# Designing an antibody Fv against a PadR family transcriptional regulator from Microbacterium

Target sequence: MAEMTRLQFDILTALAPARRHGYALIEEVERMTKRRPGVATLYAALNKLENAGFVIPAGDEIVDGRVRRYFVLSPSGVDALATEATQMATRSQIAMASLGLRGATA

Starting Fv, each chain numbered sequentially: VH: EVQLVESGGGLVQPGGSLRLSCAASGFTLSDYFMHWVRQAPGKGLEWVASIISSFGLTSYADSVKGRFTISADTSKNTAYLQMNSLRAEDTAVYYCARDGDGDGDSDYDDPPFAYWGQGTLVTVSS VL: DIQMTQSPSSLSASVGDRVTITCRASQSIDSYLAWYQQKPGKAPKLLIYSDSKLHSGVPSRFSGSRSGTDFTLTISSLQPEDFATYYCQQEYGDLSFTFGQGTKVEIK

Predicted starting complex, target first:
């Protein structure tokens, strides 16, 4: 996969604890990031993640006459999320260390 | 270049059936929400139905539920609207539209209903 | 479903006028509102999305704004090509994409 977008990363993060349907994903991503994705934007990102093998269908429900399709991380999706999260953590540590050198009293 | 071409409109009697087609080119239809939007003569736009075929998800306006079926054939890159039990109030120009103008690499914001076909006229009359 | 109510239904204006059109949602839809322009015999054209973002190629005289559930399309200086019908559309609802009834902008 090309470089993971912020929305793609946030979707994977939102799916880490449990399966979710598309609307619940929108709400969870908004809760996590303070930024709500549009419906079409979310499903386009989900489609990319599914084509990469990171997200798979996890059942359907019909609620109030509407289909709710659930999604879950695949094993490779868990690995992709962990890899990206580790890289972000490493880059963050390097940045914070670099800022500490600017403020050193030595 | 993204293009959408509707076909299949015509004159049909009340209670009859008609199938509309929306042939897509310049993109993979199954990757996007596809929509049907209709406009009765002299009236406003009315959303009818939507599909994203890669997930098998469909949605319908209340006015057409149980009578209309949206579908897609990914091998032909074409969406369809099967219209059954047609009524005079279904007389309209029917447009197909594609949601978004990204390929899944957009970050949070995509334009909705950015591409439209030319429309095809359905007349339901005795 | 989320109901979108536009006002006015029609208005008359002269070239150069500032024109405002309002759309009210029946519930909160956050910023998920789009505006379309339609000329007779043509398909609608997307102008604005996410309540205020200008679609590519749309002139800067078009702008959008939001106050709660009230959304406004403004044309700062009306041009001859702007005489058309304008529609708002919500995309907040779960797989629901309802339009307002339209506002016709006519030459005075």
């Amino acid at each position: 996969m090309a470089e993971m977008t912020r929305l793609q990363f946030d979707i994977l993060t939102a799916l880490a604890p449990a399966r979710r349907h598309g609307y619940a994903l929108i709400e969870e991503v908004e809760r996590m990031t303070k930024r709500r994705p549009g419906v079409a934007t979310l499903y386009a990102a989900l489609n990319k993640l599914e084509n990469a093998g990171f997200v798979i269908p996890a059942g359907d429900e019909i609620v109030d006459g509407r289909v709710r399709r659930y999604f879950v991380l695949s094993p490779s999706g868990v690995d992709a999320l962990a890899t990206e999260a580790t890289q972000m953590a490493t880059r963050s540590q390097i940045a914070m260390a670099s800022l500490g050198l600017r403020g050193a009293t030595a | 270049e993204v293009q959408l071409v509707e076909s299949g409109g015509g004159l049909v009697q009340p209670g009859g059936s008609l199938r509309l087609s929306c042939a897509a080119s310049g993109f993979t239809l199954s990757d996007y929400f596809m929509h049907w939007v209709r406009q009765a003569p002299g009236k406003g736009l009315e959303w009818v139905a939507s599909i994203i075929s890669s997930f098998g998800l469909t949605s319908y306006a209340d006015s057409v539920k149980g009578r209309f079926t949206i579908s897609a054939d990914t091998s032909k890159n074409t969406a369809y609207l099967q219209m059954n039990s047609l009524r005079a109030e279904d007389t309209a120009v029917y447009y197909c539209a594609r949601d978004g103008d990204g390929d899944g690499d957009s970050d949070y914001d995509d334009p909705p209903f950015a591409y439209w076909g030319q429309g095809t006229l359905v007349t339901v009359s005795s | 479903d989320i109901q979108m109510t536009q006002s006015p239904s029609s208005l008359s204006a002269s070239v150069g006028d500032r024109v405002t059109i309002t759309c009210r949602a029946s519930q909160s839809i956050d910023s998920y509102l789009a505006w379309y322009q339609q000329k007779p015999g043509k398909a609608p054209k997307l102008l604005i999305y996410s309540d205020s973002k200008l679609h590519s190629g749309v002139p800067s005289r078009f702008s959008g704004s939001r106050s709660g559930t009230d959304f406004t399309l403004t044309i700062s200086s009306l041009q001859p090509e702007d005489f058309a019908t304008y529609y708002c559309q919500q995309e907040y609802g779960d797989l629901s994409f309802t339009f307002g009834q339209g506002t016709k902008v006519e030459i005075k």

All structures here are computed models, and all binding outcomes are predictions drawn from them, not measurements.

## Round 1

Which direction does affinity for the target move with H:D105->N?

Prediction: Nowhere; it stays about level with the starting design, our first reference.

H: and L: mark the binder's heavy and light chains; unprefixed residues belong to the target. In CDR-H3, H:D105 only grazes T5. Asparagine removes the charge and also brushes Q8 and K48, but forms no firm contact. The reference is kept.

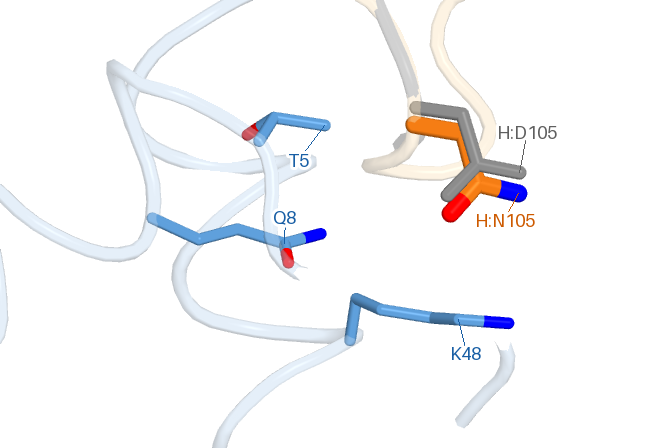
H:D105->N near T5, Q8 and K48, with the old side chain gray, the new one orange and target residues blue. Only one of the repeated predictions is pictured each time, with dashes for its possible hydrogen bonds; the text follows the consensus of the predictions, so the two can differ.

## Round 2

How would you describe the impact of H:F55->P + L:E91->K on binding?

Prediction: Negligible, most likely.

In CDR-H2, H:F55 rests against Y43, L46, N47, E50 and F71. Proline retains only F71 and the backbone hydrogen bond to R69, hinting that the ring's broad contact is dispensable. In CDR-L3, position L:91 stays peripheral despite its charge reversal. Neither replacement is adopted.

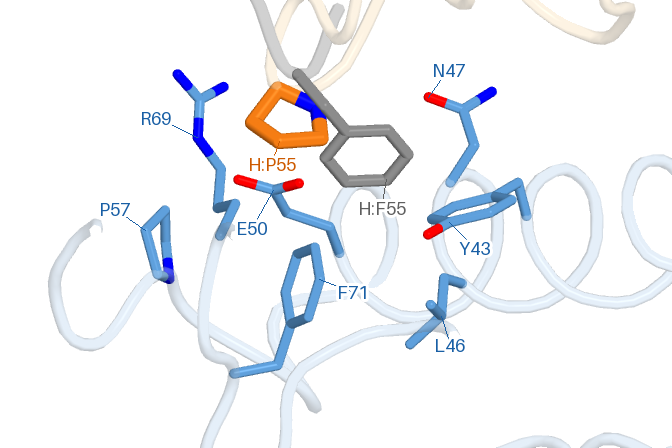
H:F55->P with Y43, L46, N47, E50, R69 and F71.

## Round 3

What's the binding outcome of L:D94->F?

Prediction: No meaningful shift.

This CDR-L3 aspartate lies against Y23. Phenylalanine extends the contact to the hydrophobic I26 and V39, but the salt bridge from L:D1 to R66 and some CDR-H2 packing disappear. Gains and losses may cancel, and the reference stands.

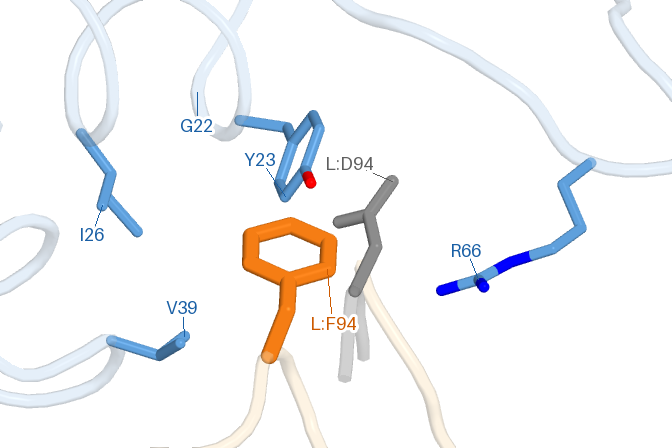
L:D94->F beside Y23, I26, V39 and R66.

## Round 4

Which way does affinity move with L:D94->E?

Prediction: It stays about where it is.

Glutamate keeps the charge and the Y23 contact, and its longer side chain reaches R68 for a salt bridge. A backbone hydrogen bond to R66 also appears. The contacts don't explain why these additions bring no gain, and aspartate stays.

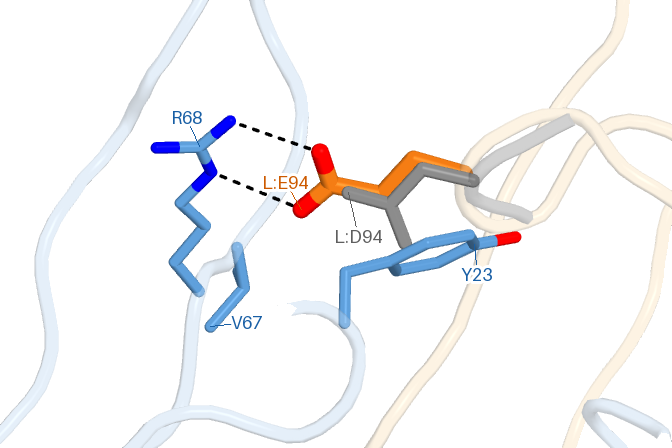
L:D94->E near Y23, V67 and R68.

## Round 5

What impact does H:F55->I + L:D94->Q have on binding?

Prediction: Negative, most likely.

A branched aliphatic side chain replaces the ring beside Y43 and F71, while a neutral amide replaces the acid beside Y23. The model cannot place this binder reliably, so there are no new contacts to interpret. Neither replacement can be blamed from this round alone, and both are dropped.

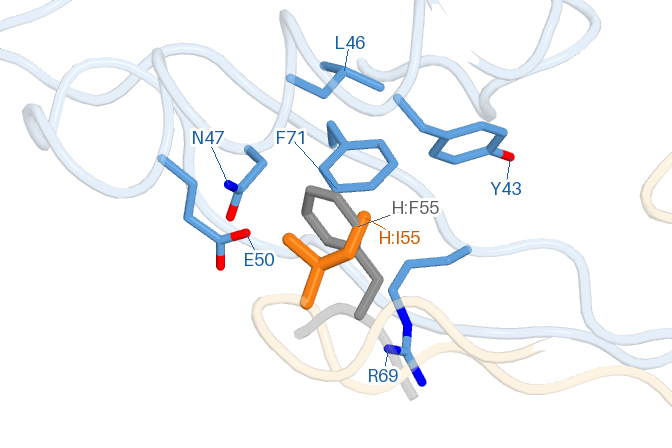
H:F55->I with Y43, L46, N47, E50, R69 and F71.

## Round 6

What's the binding outcome of H:F55->L?

Prediction: No appreciable change.

Leucine covers the same target residues as phenylalanine, so this patch seems not to require an aromatic partner. Its backbone hydrogen bond moves from R69 to N47. Nearby, H:S54 trades N47 for N51, which H:D31 also bonds to. The reference is unchanged.

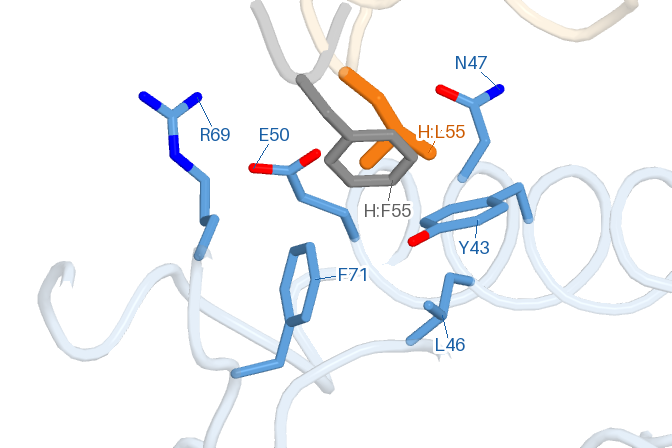
H:F55->L among Y43, L46, N47, E50, R69 and F71.

## Round 7

Which direction does affinity move with H:S59->T + H:D103->N?

Prediction: Neither up nor down to any real extent.

In CDR-H2, threonine turns a glancing contact with R66 into a hydrogen bond. In CDR-H3, position H:103 has no lasting target contact as either acid or amide. The added bond apparently counts for little, and the pair is set aside.

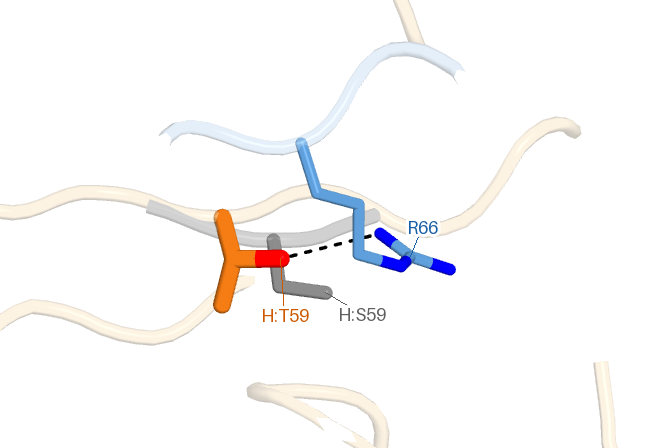
H:S59->T next to R66.

## Round 8

How would you describe the impact of H:D107->Q?

Prediction: Probably negligible.

In CDR-H3, H:D107 leans on R6 and accepts a hydrogen bond from the backbone of L7. The longer, neutral glutamine only skims T5, R6, L7 and T41. Giving up the aspartate's contacts costs little, suggesting they bring little net benefit. The reference holds.

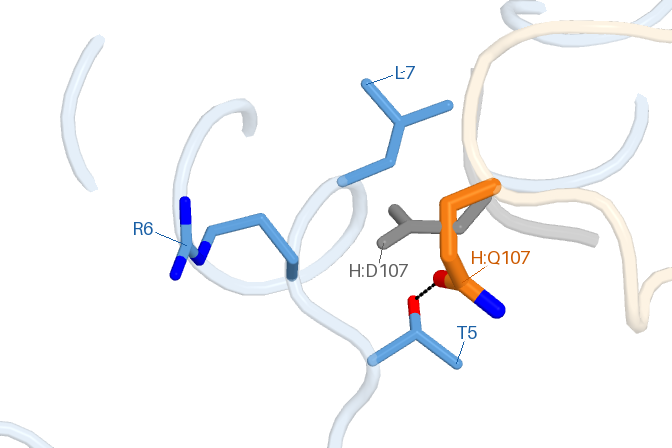
H:D107->Q near T5, R6 and L7.

## Round 9

What's the binding outcome of H:F55->I alone?

Prediction: No meaningful shift.

Isoleucine loses Y43 but keeps L46, N47, E50, F71 and the backbone bond to R69, which H:G56 now bonds to as well. Since it is tolerated alone, the decline in round 5 probably comes from L:D94->Q or from the combination. The reference is retained.

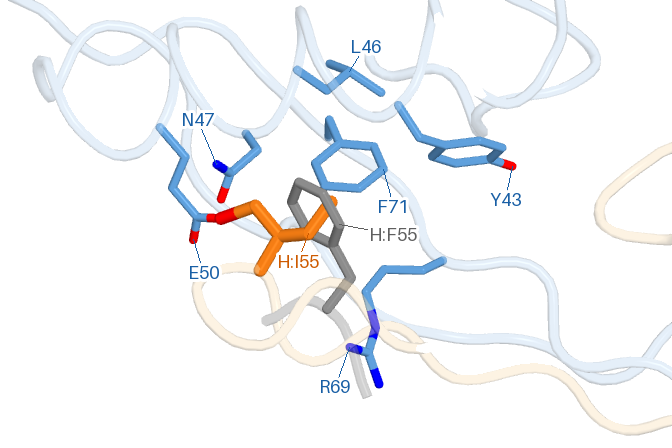
H:F55->I with Y43, L46, N47, E50, R69 and F71.

## Round 10

Where does affinity go with H:S106->N?

Prediction: Nowhere; it holds roughly steady.

This CDR-H3 serine lightly touches T5, L7 and T41. Asparagine offers more hydrogen-bonding groups but finds no partner for them, merely brushing T5 and L7. It is not carried forward.

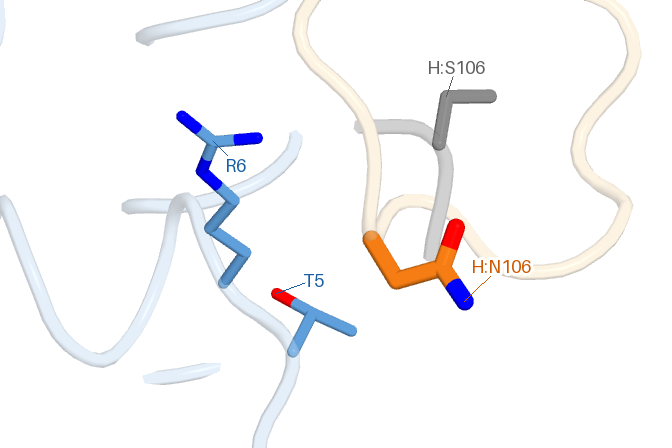
H:S106->N beside T5 and R6.

## Round 11

How would you describe the impact of H:F55->Y + H:G104->T?

Prediction: Negligible, most likely.

Tyrosine keeps contact with Y43, N47 and F71, and its added hydroxyl allows hydrogen bonds to E50 and the N47 backbone. However, the L46 contact goes, as does the bond from H:S54 to N47. In CDR-H3, threonine grazes T5 where glycine grazed K48. The result looks like an even trade, and the reference stays.

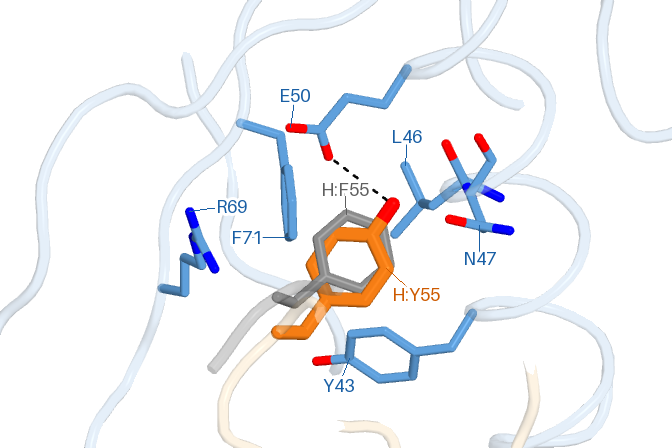
H:F55->Y among Y43, L46, N47, E50, R69 and F71.

## Round 12

What's the binding outcome of L:Y92->A?

Prediction: Essentially no change.

The CDR-L3 tyrosine lies against R36 in a target loop. Alanine gives up that contact and makes only a faint one with Y23. Aromatic rings often pair well with arginine, but this pairing seems to contribute little. The reference is kept.

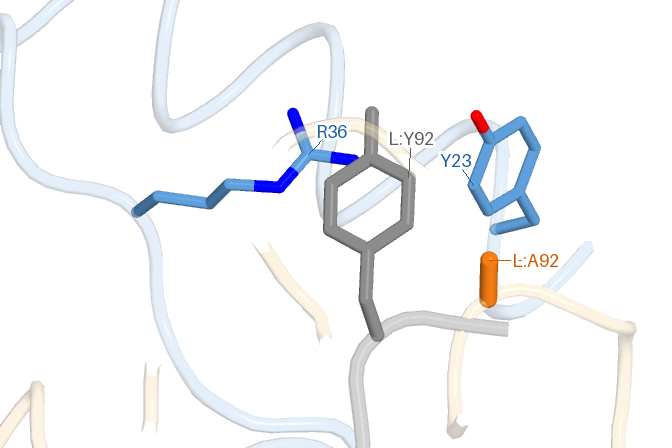
L:Y92->A near Y23 and R36.

## Round 13

Which direction does affinity move with H:F33->A?

Prediction: Upward.

In CDR-H1, H:F33 presses against V39, A40 and Y43 on a target helix, whereas alanine just reaches A40. Elsewhere, L:D94 gains contact with V39 and a salt bridge to R36, while CDR-H2 loses some contacts. The bulky ring may have been keeping the binder from settling against the helix. This design becomes the reference.

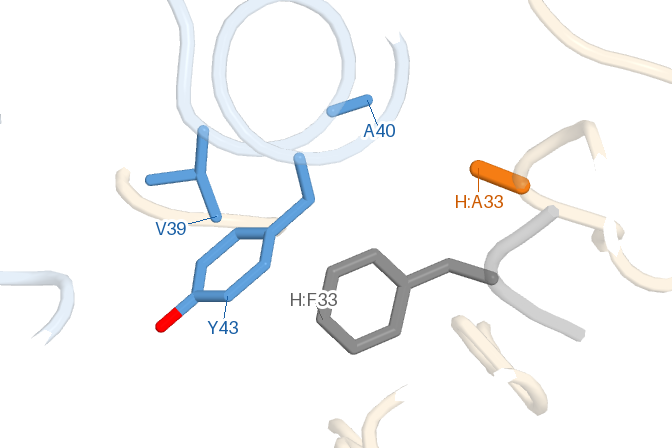
H:F33->A facing V39, A40 and Y43.

## Round 14

How would you describe the impact of H:F55->A + L:F97->Y?

Prediction: Positive, most likely.

Alanine keeps Y43 but gives up L46, N47 and F71. In CDR-L3, tyrosine brushes A40, where phenylalanine had no lasting contact. CDR-H1 also rearranges its hydrogen bonds: the backbones of H:S30 and H:D31 engage N47, and the H:D31 side chain switches from N47 to N51.

These bonds may explain the gain, but neither replacement is tested alone, so neither gets individual credit. Both enter the reference.

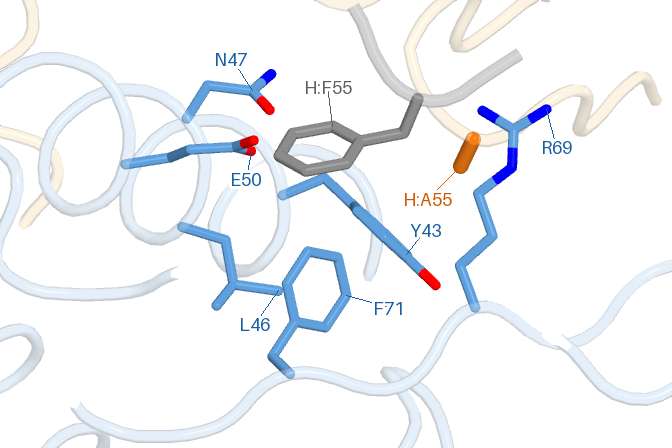
H:F55->A with Y43, L46, N47, E50, R69 and F71.

## Round 15

What's the binding outcome of H:I52->Y?

Prediction: A large reduction.

In CDR-H2, H:I52 fits against V39 and Y43. Tyrosine instead meets Y43, A44 and N47, and the binder shifts on the target. H:A33 loses A40, and both H:S54 and the H:D31 backbone lose their bonds to N47. The ring is probably too large for this site, and new bonds from CDR-H3 do not compensate. Isoleucine stays.

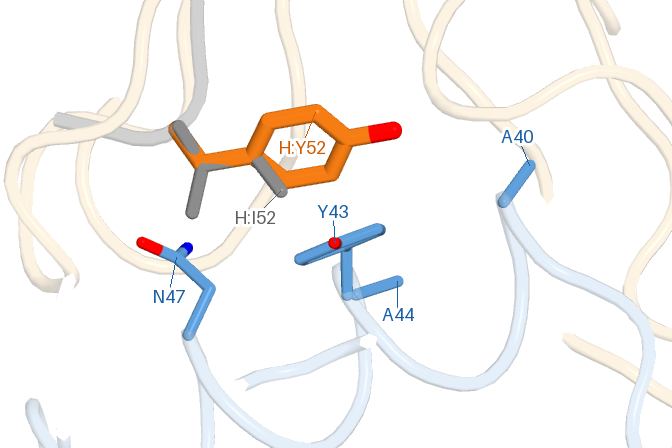
H:I52->Y near A40, Y43, A44 and N47, with the old binder laid onto the new pose.

## Round 16

Which direction does affinity move with L:E91->L?

Prediction: Downward.

Neither glutamate nor leucine makes lasting target contact here, yet the CDR-H1 bonds to N47 and N51 gained in round 14 vanish. The effect is presumably indirect, and the contacts don't show how it arises. Lysine was tolerated in round 2, in a different background and with a second replacement, so a need for negative charge is not established. The reference stands.

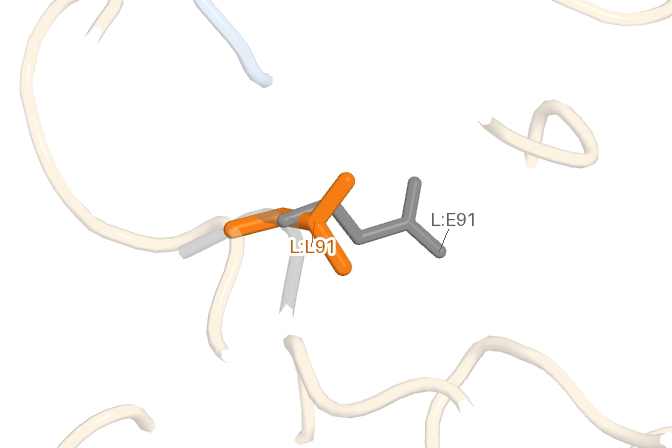
L:E91->L, with no target residue close enough to be drawn.

## Round 17

What impact does H:D107->G have on binding?

Prediction: Positive, most likely.

In the reference, the aspartate contacts T5 and bonds to the L7 backbone. Glycine hardly touches the target, but its neighbors engage: H:D105 and H:S106 form backbone-to-backbone hydrogen bonds with R6, and H:D101 makes a salt bridge with K48. H:A33 and H:D99 lose their packing against A40.

Glutamine also removed this charge, without benefit, on the starting design. Glycine's small size or flexibility is therefore the likelier explanation, letting CDR-H3 lie along the target backbone. This design becomes the reference.

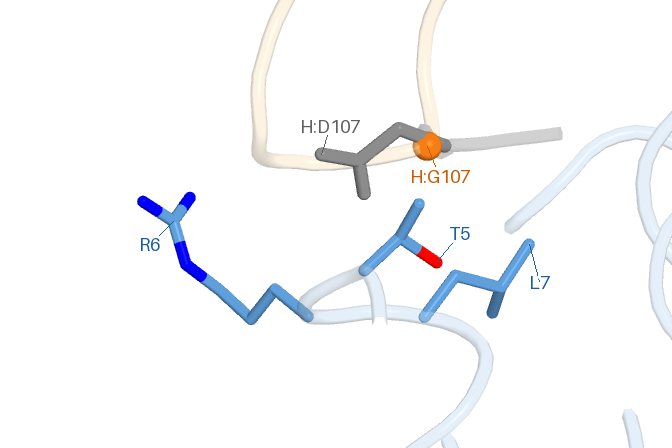
H:D107->G beside T5, R6 and L7.

## Round 18

What's the binding outcome of L:D94->V?

Prediction: A large reduction.

Valine keeps the aspartate's V39 contact and adds Y23. However, the CDR-H1 bonds from round 14 are lost, with H:D31 returning to a side-chain bond with N47, and L:K53 comes near the like-charged R35.

Those distant changes may account for the drop. Phenylalanine was tolerated here on the starting design, so lost charge alone is an incomplete explanation; valine's branched shape or the changed background may matter. Aspartate stays.

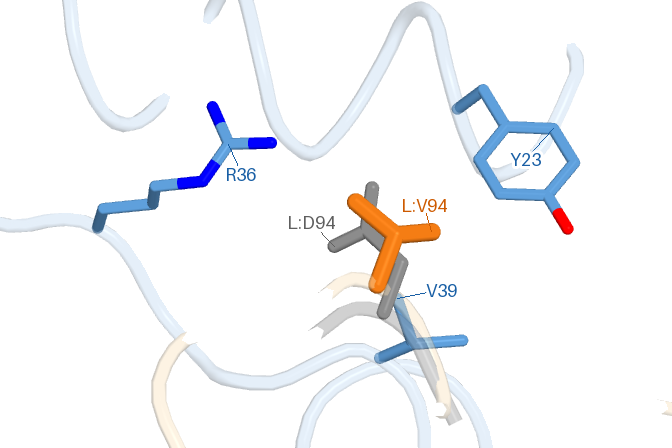
L:D94->V near Y23, R36 and V39.

## The best design

The design from round 17 is best overall, carrying H:F33->A + H:F55->A + H:D107->G + L:F97->Y. It is predicted to bind far better than the starting Fv, and its interface is modeled with confidence.

Final sequence: VH: EVQLVESGGGLVQPGGSLRLSCAASGFTLSDYAMHWVRQAPGKGLEWVASIISSAGLTSYADSVKGRFTISADTSKNTAYLQMNSLRAEDTAVYYCARDGDGDGDSGYDDPPFAYWGQGTLVTVSS VL: DIQMTQSPSSLSASVGDRVTITCRASQSIDSYLAWYQQKPGKAPKLLIYSDSKLHSGVPSRFSGSRSGTDFTLTISSLQPEDFATYYCQQEYGDLSYTFGQGTKVEIK

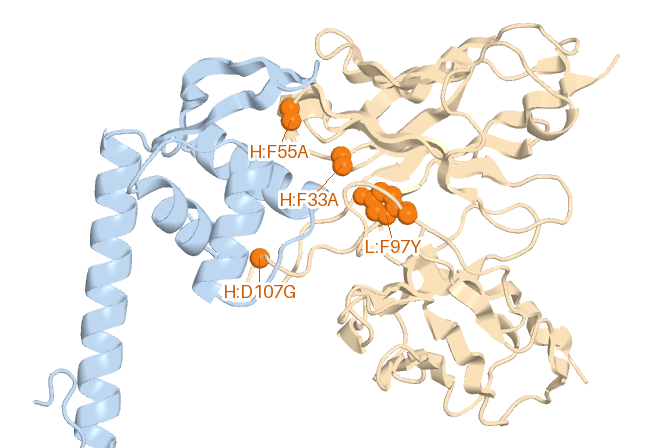
The whole final complex, with the target pale blue, the binder pale orange and side chains that differ from the start as orange spheres.

## What this target wants from a binder

Along the helix from V39 to N51, the predictions favor compact side chains. H:I52 supplies aliphatic contact with V39, A40 and Y43, while H:A55 and H:L57 also meet Y43. Alanine is preferred to phenylalanine at H:33; at H:55 many side chains are tolerated, and alanine's gain comes paired with L:Y97. Small polar residues complete this face: H:S30, H:D31 and H:S54 bond to N47, and H:D31 also to N51.

In CDR-H3, the models favor glycine at H:107, with H:D105 and H:S106 bonding to the target backbone around R6. The aromatic H:Y108 contacts R6, L7, V29, R35 and P37 and bonds to D10. The acids H:D101 and H:D109 pair with K48 and R35, and L:Y32 bonds to the R36 backbone. These last four positions are never varied, so their roles rest on modeled contacts alone.

The predictions argue against tyrosine at H:52, leucine at L:91 and valine at L:94, each of which disrupts CDR-H1 bonding to N47. They favor room for the loops to settle over extra contact from any one side chain.